Side-chain edits in a minibinder for a Hyphomicrobiales host attachment protein

A phenylalanine on a target loop, its ring surrounded by binder side chains, was the most distinctive residue of this site. The target was a host attachment protein from Hyphomicrobiales, and its partner a 76-residue minibinder. All structures and outcomes were computed rather than measured, so every effect on binding is a prediction.

Target sequence: MQLSLPHDALVVVCDARRALFLRNEGDELFPNLQVERHAEAPENGVDAAAGTDRPGRRQNAVGPASAVESADRHREAKVQFAEETMRTLESLHKAMQPPGLVLVAPPRMLAAMRECLADDMRATLLAEVGKDLTKHPVYEIERLLTNA

Starting binder sequence: MSEEKAKEILEKLEEFVKAGEAPEEFKEFAYENVPKLIEAGYKDAYEEIKRLKEVAKNELGERQVKFILNRYEQAQ

Predicted starting complex, target first:
């Protein structure tokens, strides 16, 4: 991909479990992405709450109902992280006043993020990249986004 | 042979920095080969890259050194 990132552009790279907020300390000719903020989703609440209080109501209901409650909690945690990611983005965007914004996330998460963009952030949007790049080191993310 | 490869990469980087030009060719070479410097484990690579600033003749050459150093540091 061949994005041209201005100095101070904000690049958000996330999936359901972690988010990287990167700032371009370089320029369009020689990009230099640096980590401004890093966030991770909390572990699944069902697993974290195991054996502490009222476990009998859920543990003794072993079977399909227990699996459905675990899946619902997992899905809720993903939505909550996406919402927290967008709150962090709004805070950073306000503080940094970036000349450009790039969103990098898996397609479904990217669609959800797009729906939550305020008008001022949307006005700075340079690109949306429907990929999960959170596993790459920052220099590879930079290369994948800016390589000719 | 890893040390010999590292020296070849460093020599090529120096050529780019001395010329202070060809930004796209330089970037492609750096992205492809700076990780190989780290994989090769050449202990002096970081200090040699820092010294390239002394041979940079213009602002582009100096920016190329900064670009390489940042990739090296991020890949550590």
């Amino acid at each position: 991909m061949q994005l041209s990132l201005p100095h101070d552009a904000l690049v958000v790279v996330c999936d359901a479990r972690r988010a990287l907020f990167l700032r371009n300390e370089g320029d369009e000719l020689f990009p230099n992405l640096q980590v401004e903020r890093h966030a991770e989703a909390p572990e699944n609440g069902v697993d974290a709450a195991a054996g502490t209080d009222r476990p009998g109501r859920r543990q003794n209901a072993v079977g399909p109902a227990s699996a459905v409650e675990s899946a619902d909690r997992h899905r809720e945690a993903k939505v909550q992280f996406a919402e927290e990611t967008m709150r962090t983005l709004e805070s950073l965007h306000k503080a940094m006043q970036p000349p450009g914004l790039v969103l990098v996330a898996p397609p479904r998460m990217l669609a959800a993020m797009r729906e939550c963009l305020a008008d001022d952030m949307r006005a700075t949007l340079l690109a949306e990249v429907g990929k999960d790049l959170t596993k790459h080191p920052v220099y590879e993310i930079e290369r994948l986004l800016t390589n000719a | 042979m890893s040390e010999e490869k590292a020296k070849e990469i460093l020599e090529k980087l120096e050529e780019f920095v001395k010329a202070g030009e060809a930004p796209e060719e330089f970037k492609e070479f750096a992205y492809e080969n700076v990780p190989k410097l780290i994989e090769a484990g050449y202990k002096d690579a970081y200090e040699e890259i820092k010294r390239l600033k002394e041979v940079a003749k213009n602002e582009l050459g100096e920016r190329q050194v900064k670009f390489i150093l940042n990739r090296y540091e991020q890949a550590q």

Binder helices 2 and 4 gathered around that ring, target Phe30, and also met a target helix carrying Tyr139, Glu142 and Arg143. Each trial edited the running best, which at first was the starting binder.

Trial 1, R71L, replaced binder Arg71, which hydrogen-bonded to the backbone of target Pro31 and formed a salt bridge with target Glu142. Predicted affinity fell sharply. The variant had no reliable placement on the target, perhaps because this design depended on polar links that leucine cannot make.

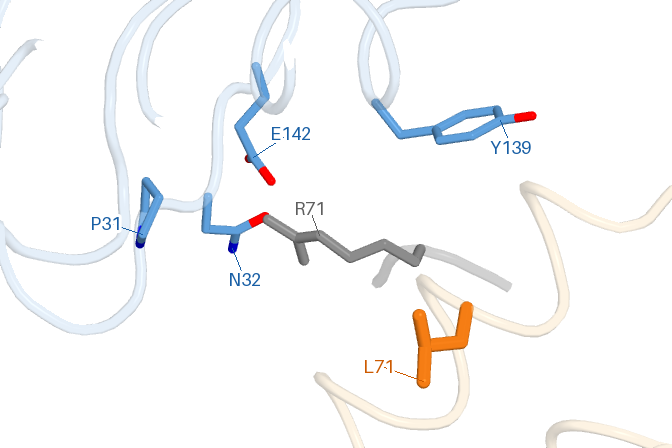
R71L overlaid on the earlier pose, with the old side chain gray, the new one orange, and target Pro31, Asn32, Tyr139 and Glu142 blue. Only one of the repeated predictions is pictured each time, with dashes for its possible hydrogen bonds; the text follows the consensus of the predictions, so the two can differ.

Trial 2 combined Y31R and Q64W. Binder Tyr31 hydrogen-bonded to target Glu142 and lay against target Arg143, while binder Gln64 touched target Phe30. The pair ranked far lower. Its binding geometry was uncertain, and this trial alone could not divide the blame.

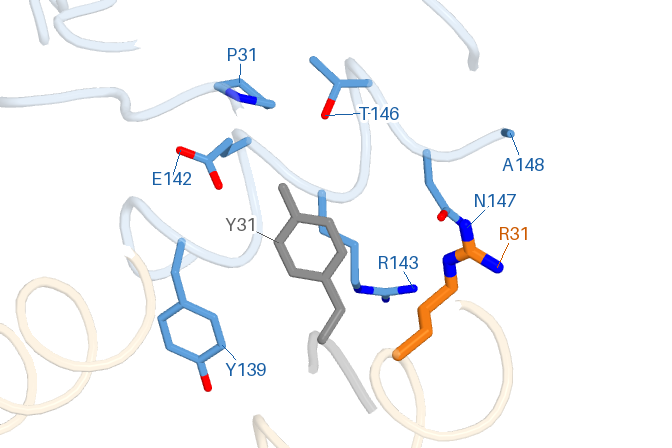
Y31R overlaid on the earlier pose, near target Tyr139, Glu142 and Arg143.

In trial 3, R63A shortened binder Arg63, which paired with target Asp27 and leaned on target Phe30. Computed binding went down steeply, leaving no dependable pose. Alanine lacks both the charge and the reach of arginine, and either loss may have mattered.

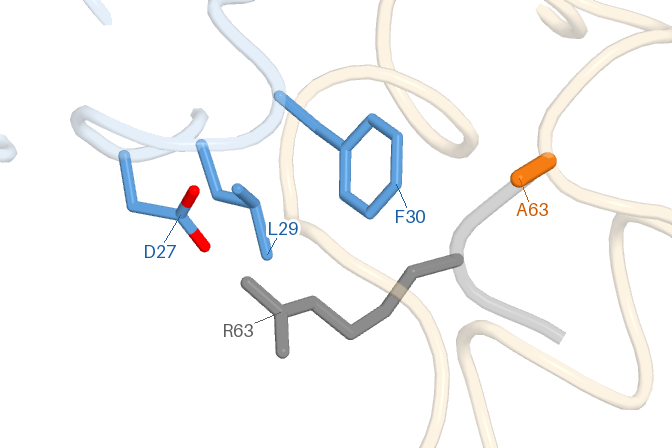
R63A overlaid on the earlier pose, beside target Asp27, Leu29 and Phe30.

Trial 4, N70T, changed binder Asn70, which touched and hydrogen-bonded to target Asn32. The modelled interaction got much weaker, and the binder's position was unresolved. Threonine branches close to the backbone and may have fitted this helical site poorly.

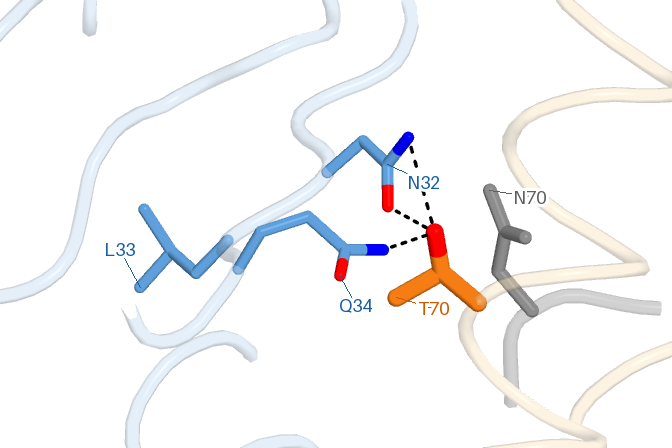
N70T with target Asn32, Leu33 and Gln34.

Trial 5 made Y31R alone, removing the binder tyrosine from beside target Glu142 and Arg143. The calculation strongly disfavored it, so this edit was harmful even without Q64W. No trustworthy pose emerged. Losing the ring and placing a positive charge near target Arg143 were both plausible causes.

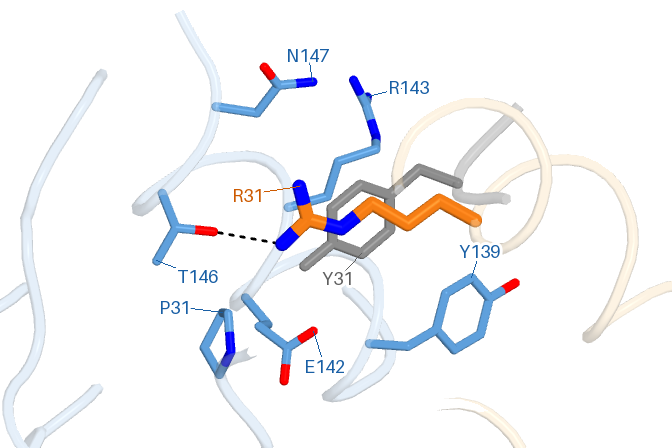
Y31R among target Glu142, Arg143, Thr146 and Asn147.

In trial 6, F67Y added a hydroxyl to binder Phe67, which rested against target Phe30. Predicted affinity was essentially unchanged, and the edit was not kept. Tyrosine preserved the ring contact, which probably explained the tolerance. Binder Asn70 lost its hydrogen bond to target Asn32, suggesting that this bond was dispensable.

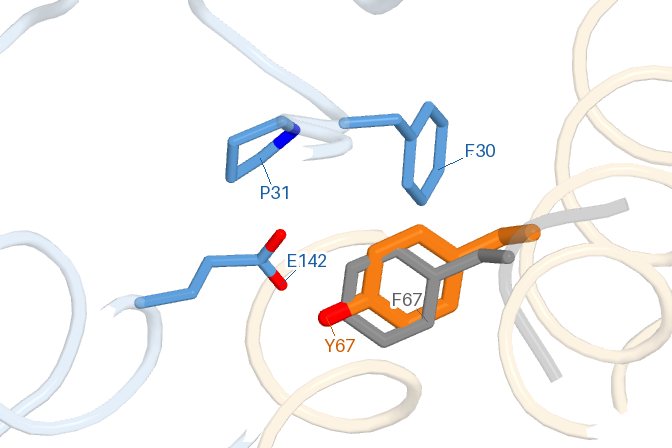
F67Y with target Phe30, Pro31 and Glu142.

Trial 7, R63G, removed the binder side chain that reached target Asp27 and Phe30. The variant ranked far lower and could not be placed with confidence. Like alanine, glycine offers no salt bridge, and its flexibility may also have loosened helix 4.

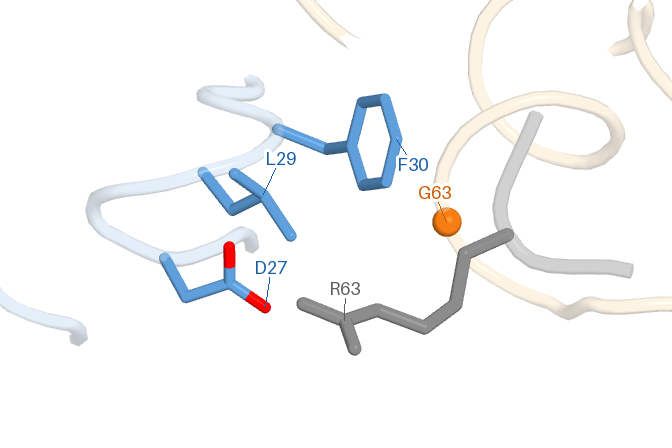
R63G overlaid on the earlier pose, beside target Asp27, Leu29 and Phe30.

Trial 8, N70R, put a long, charged side chain where binder Asn70 met target Asn32. Predicted affinity fell a long way. There was no credible pose to inspect, but arginine may have been too large for the space.

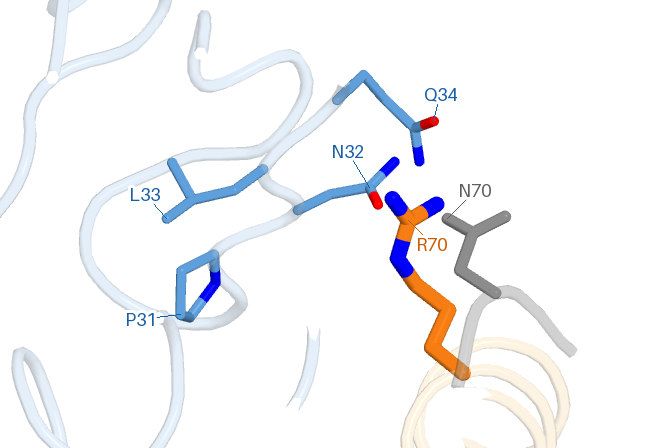
N70R overlaid on the earlier pose, near target Pro31, Asn32 and Gln34.

Trial 9 paired K27R with F67L. Binder Lys27 hydrogen-bonded to the backbone of target Leu29 and lay along target Leu29 and Phe30, and binder Phe67 touched that same ring. Computed binding went down heavily, with no settled pose. Losing an aromatic contact was a possible cause, but neither edit was tested alone.

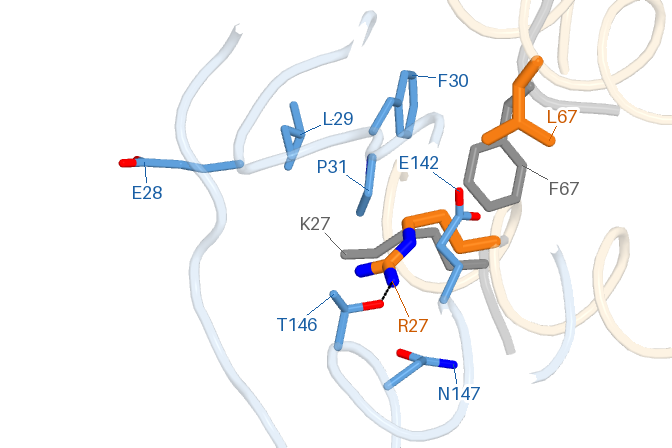
K27R and F67L around target Leu29, Phe30 and Pro31.

In trial 10, N70M exchanged the binder amide facing target Asn32 for a flexible, nonpolar chain. It was strongly disfavored by the calculation, and its contacts could not be read reliably. With threonine and arginine faring likewise, the position appeared to prefer asparagine's compact, polar shape.

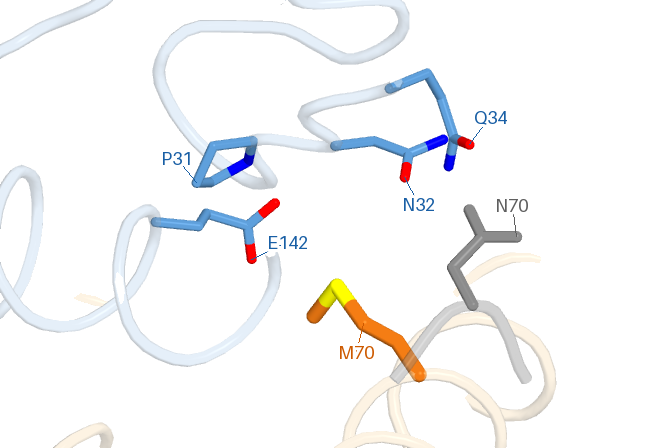
N70M overlaid on the earlier pose, near target Pro31, Asn32 and Gln34.

Trial 11, Q74I, changed binder Gln74, which hydrogen-bonded to the target backbone at Leu33 and Tyr139 and touched target Val138 and Tyr139. Predicted affinity rose, and the variant became the running best. Isoleucine kept only the contact with target Val138. Nonpolar packing or better helix formation may have helped, though the contacts alone did not explain the gain.

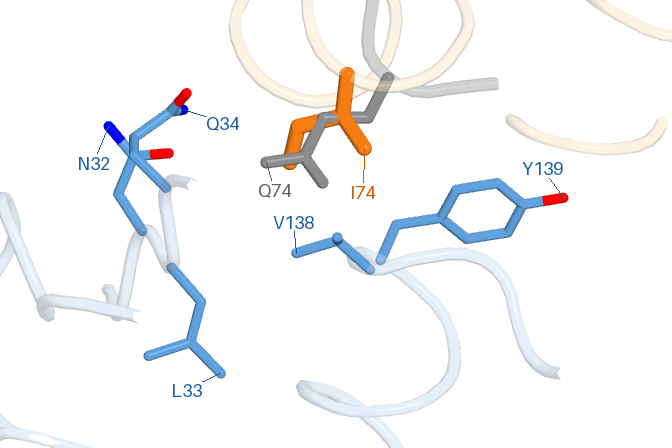
Q74I with target Leu33, Val138 and Tyr139.

Trial 12 joined K50L to the reversal I74Q. Binder Lys50, on helix 3, had no consistent target contact, while binder Ile74 touched target Val138. The modelled interaction got much stronger, and both edits were carried forward. Binder Gln74 recovered its earlier contacts, binder Arg71 gained hydrogen bonds to target Asn32 and the target Pro31 backbone, and binder Ala75 met target Tyr139 again.

This running best differed from the start only by K50L, so its advantage over the start belonged to that edit. Binder Leu50 had no consistent target contact either, and may have acted indirectly by steadying the binder's fold.

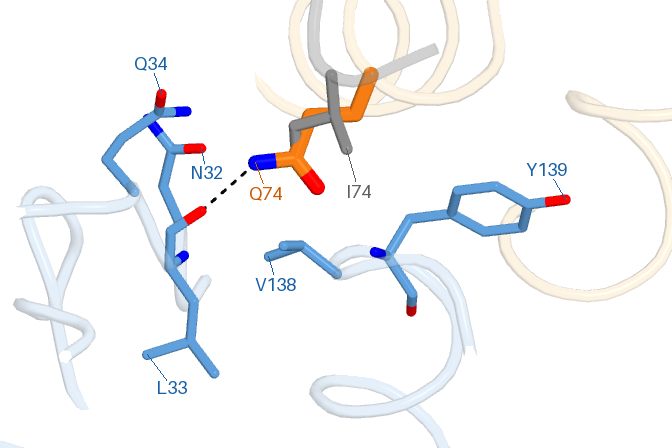
I74Q with target Leu33, Val138 and Tyr139.

In trial 13, F67I replaced the binder ring lying against target Phe30 with a branched aliphatic group. The design ranked far lower and lacked a convincing pose. Since tyrosine had been tolerated, the position probably needed a flat aromatic surface, with hydrophobicity alone being insufficient.

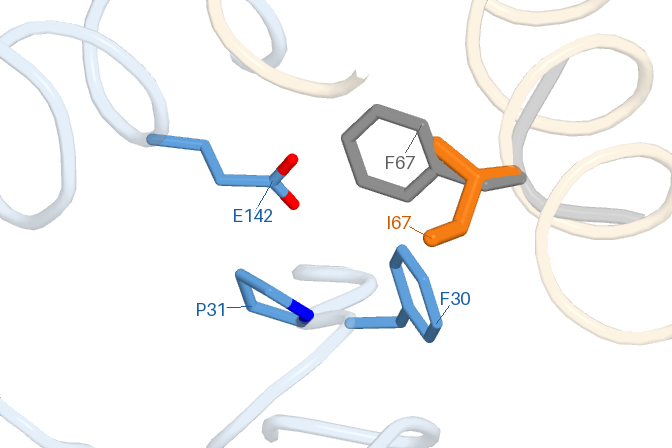
F67I overlaid on the earlier pose, beside target Phe30, Pro31 and Glu142.

Trial 14 applied R71L to the running best, where binder Arg71 bonded to the target's Pro31 backbone, Asn32 and Glu142. Computed binding went up, and the edit was kept. Leucine traded those polar links for packing against target Tyr139. The same edit had been very costly in trial 1, and only K50L separated the two backgrounds. A steadier binder may have been able to spare the arginine and profit from nonpolar contact instead.

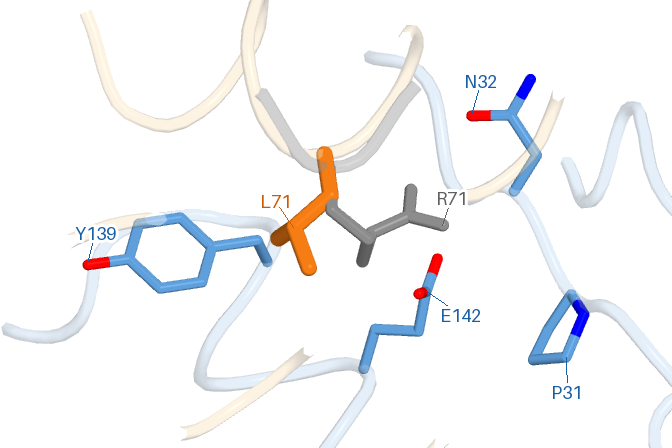
R71L with target Pro31, Asn32, Tyr139 and Glu142.

Trial 15 made P35E and A75Y, at two small binder residues that both touched target Tyr139. Predicted affinity fell steeply. Each new side chain hydrogen-bonded to that tyrosine, and binder Tyr75 also lay against it, but binder Leu71 lost its contact there. The larger, more polar pair may have disrupted packing worth more than the added bonds, though their separate effects were unknown.

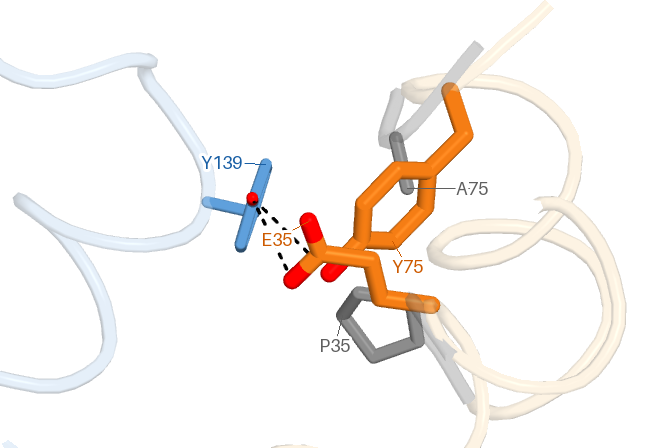
A75Y and P35E around target Tyr139.

In trial 16, E32D shortened binder Glu32, which formed a salt bridge with target Arg143. Computed binding stayed about level, and the running best was retained. Aspartate made the same bridge, suggesting that either length could deliver the charge.

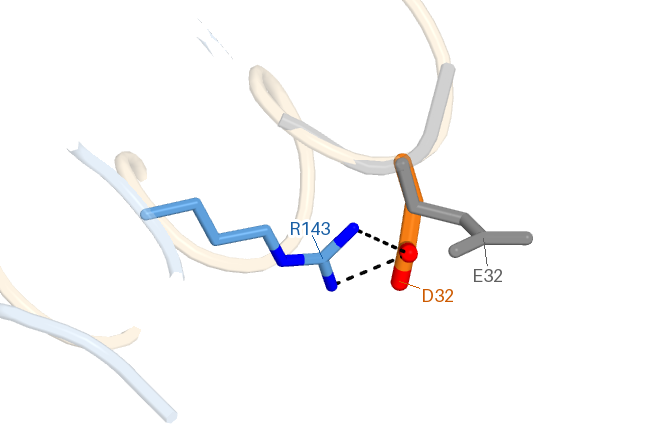
E32D with target Arg143.

Trial 17 combined F26H and R63K. Binder Phe26 and Arg63 both touched target Phe30, and the arginine also paired with target Asp27. The modelled interaction got weaker. Lysine kept the arginine's contacts, whereas binder His26 made no lasting target contact and binder Leu60 lost touch with target Phe30. A looser pocket around that ring was the likely reason, although neither edit was isolated.

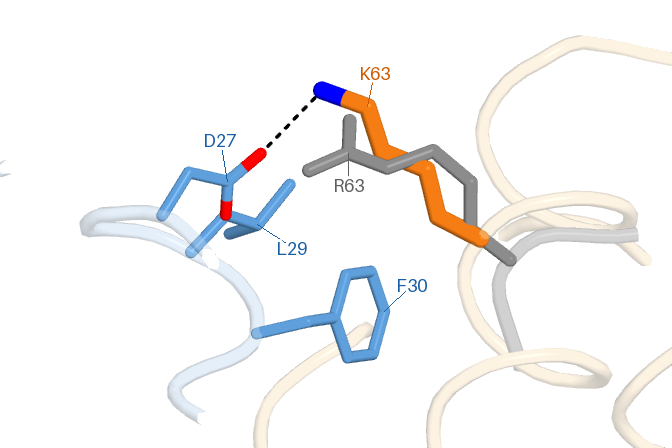
R63K with target Asp27, Leu29 and Phe30.

The overall best was the design from trial 14, which carried K50L and R71L. It ranked far higher than the start, and its interface was predicted with confidence.

Final binder sequence: MSEEKAKEILEKLEEFVKAGEAPEEFKEFAYENVPKLIEAGYKDAYEEILRLKEVAKNELGERQVKFILNLYEQAQ

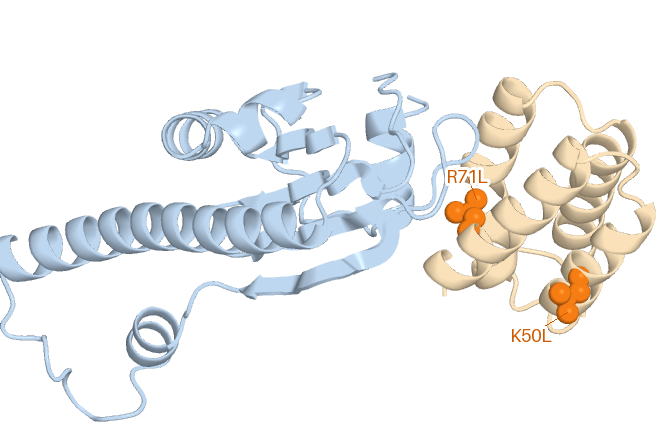
The final complex, with the target pale blue, the binder pale orange, and the side chains changed by K50L and R71L as orange spheres.

The predictions favored a binder that enclosed target Phe30 with its own Pro23, Phe26, Lys27, Leu60, Arg63, Gln64 and Phe67. They preferred an aromatic ring at binder position 67, a long positive side chain at 63 facing target Asp27, and asparagine at binder position 70 beside target Asn32. Along the target helix, they favored binder Tyr31 against target Glu142 and Arg143, and accepted either acid at binder position 32. Binder Pro35, Leu71, Gln74 and Ala75 surrounded target Tyr139, with leucine at binder position 71 favored only once position 50, outside the interface, was also leucine.

The binder changes that the predictions advised against were arginine at 31, alanine or glycine at 63, isoleucine at 67, and threonine, arginine or methionine at 70, along with the pairs K27R with F67L, P35E with A75Y, and F26H with R63K. Those single edits at 31, 63 and 70 were tried only with binder Lys50, so their predicted cost could differ alongside Leu50.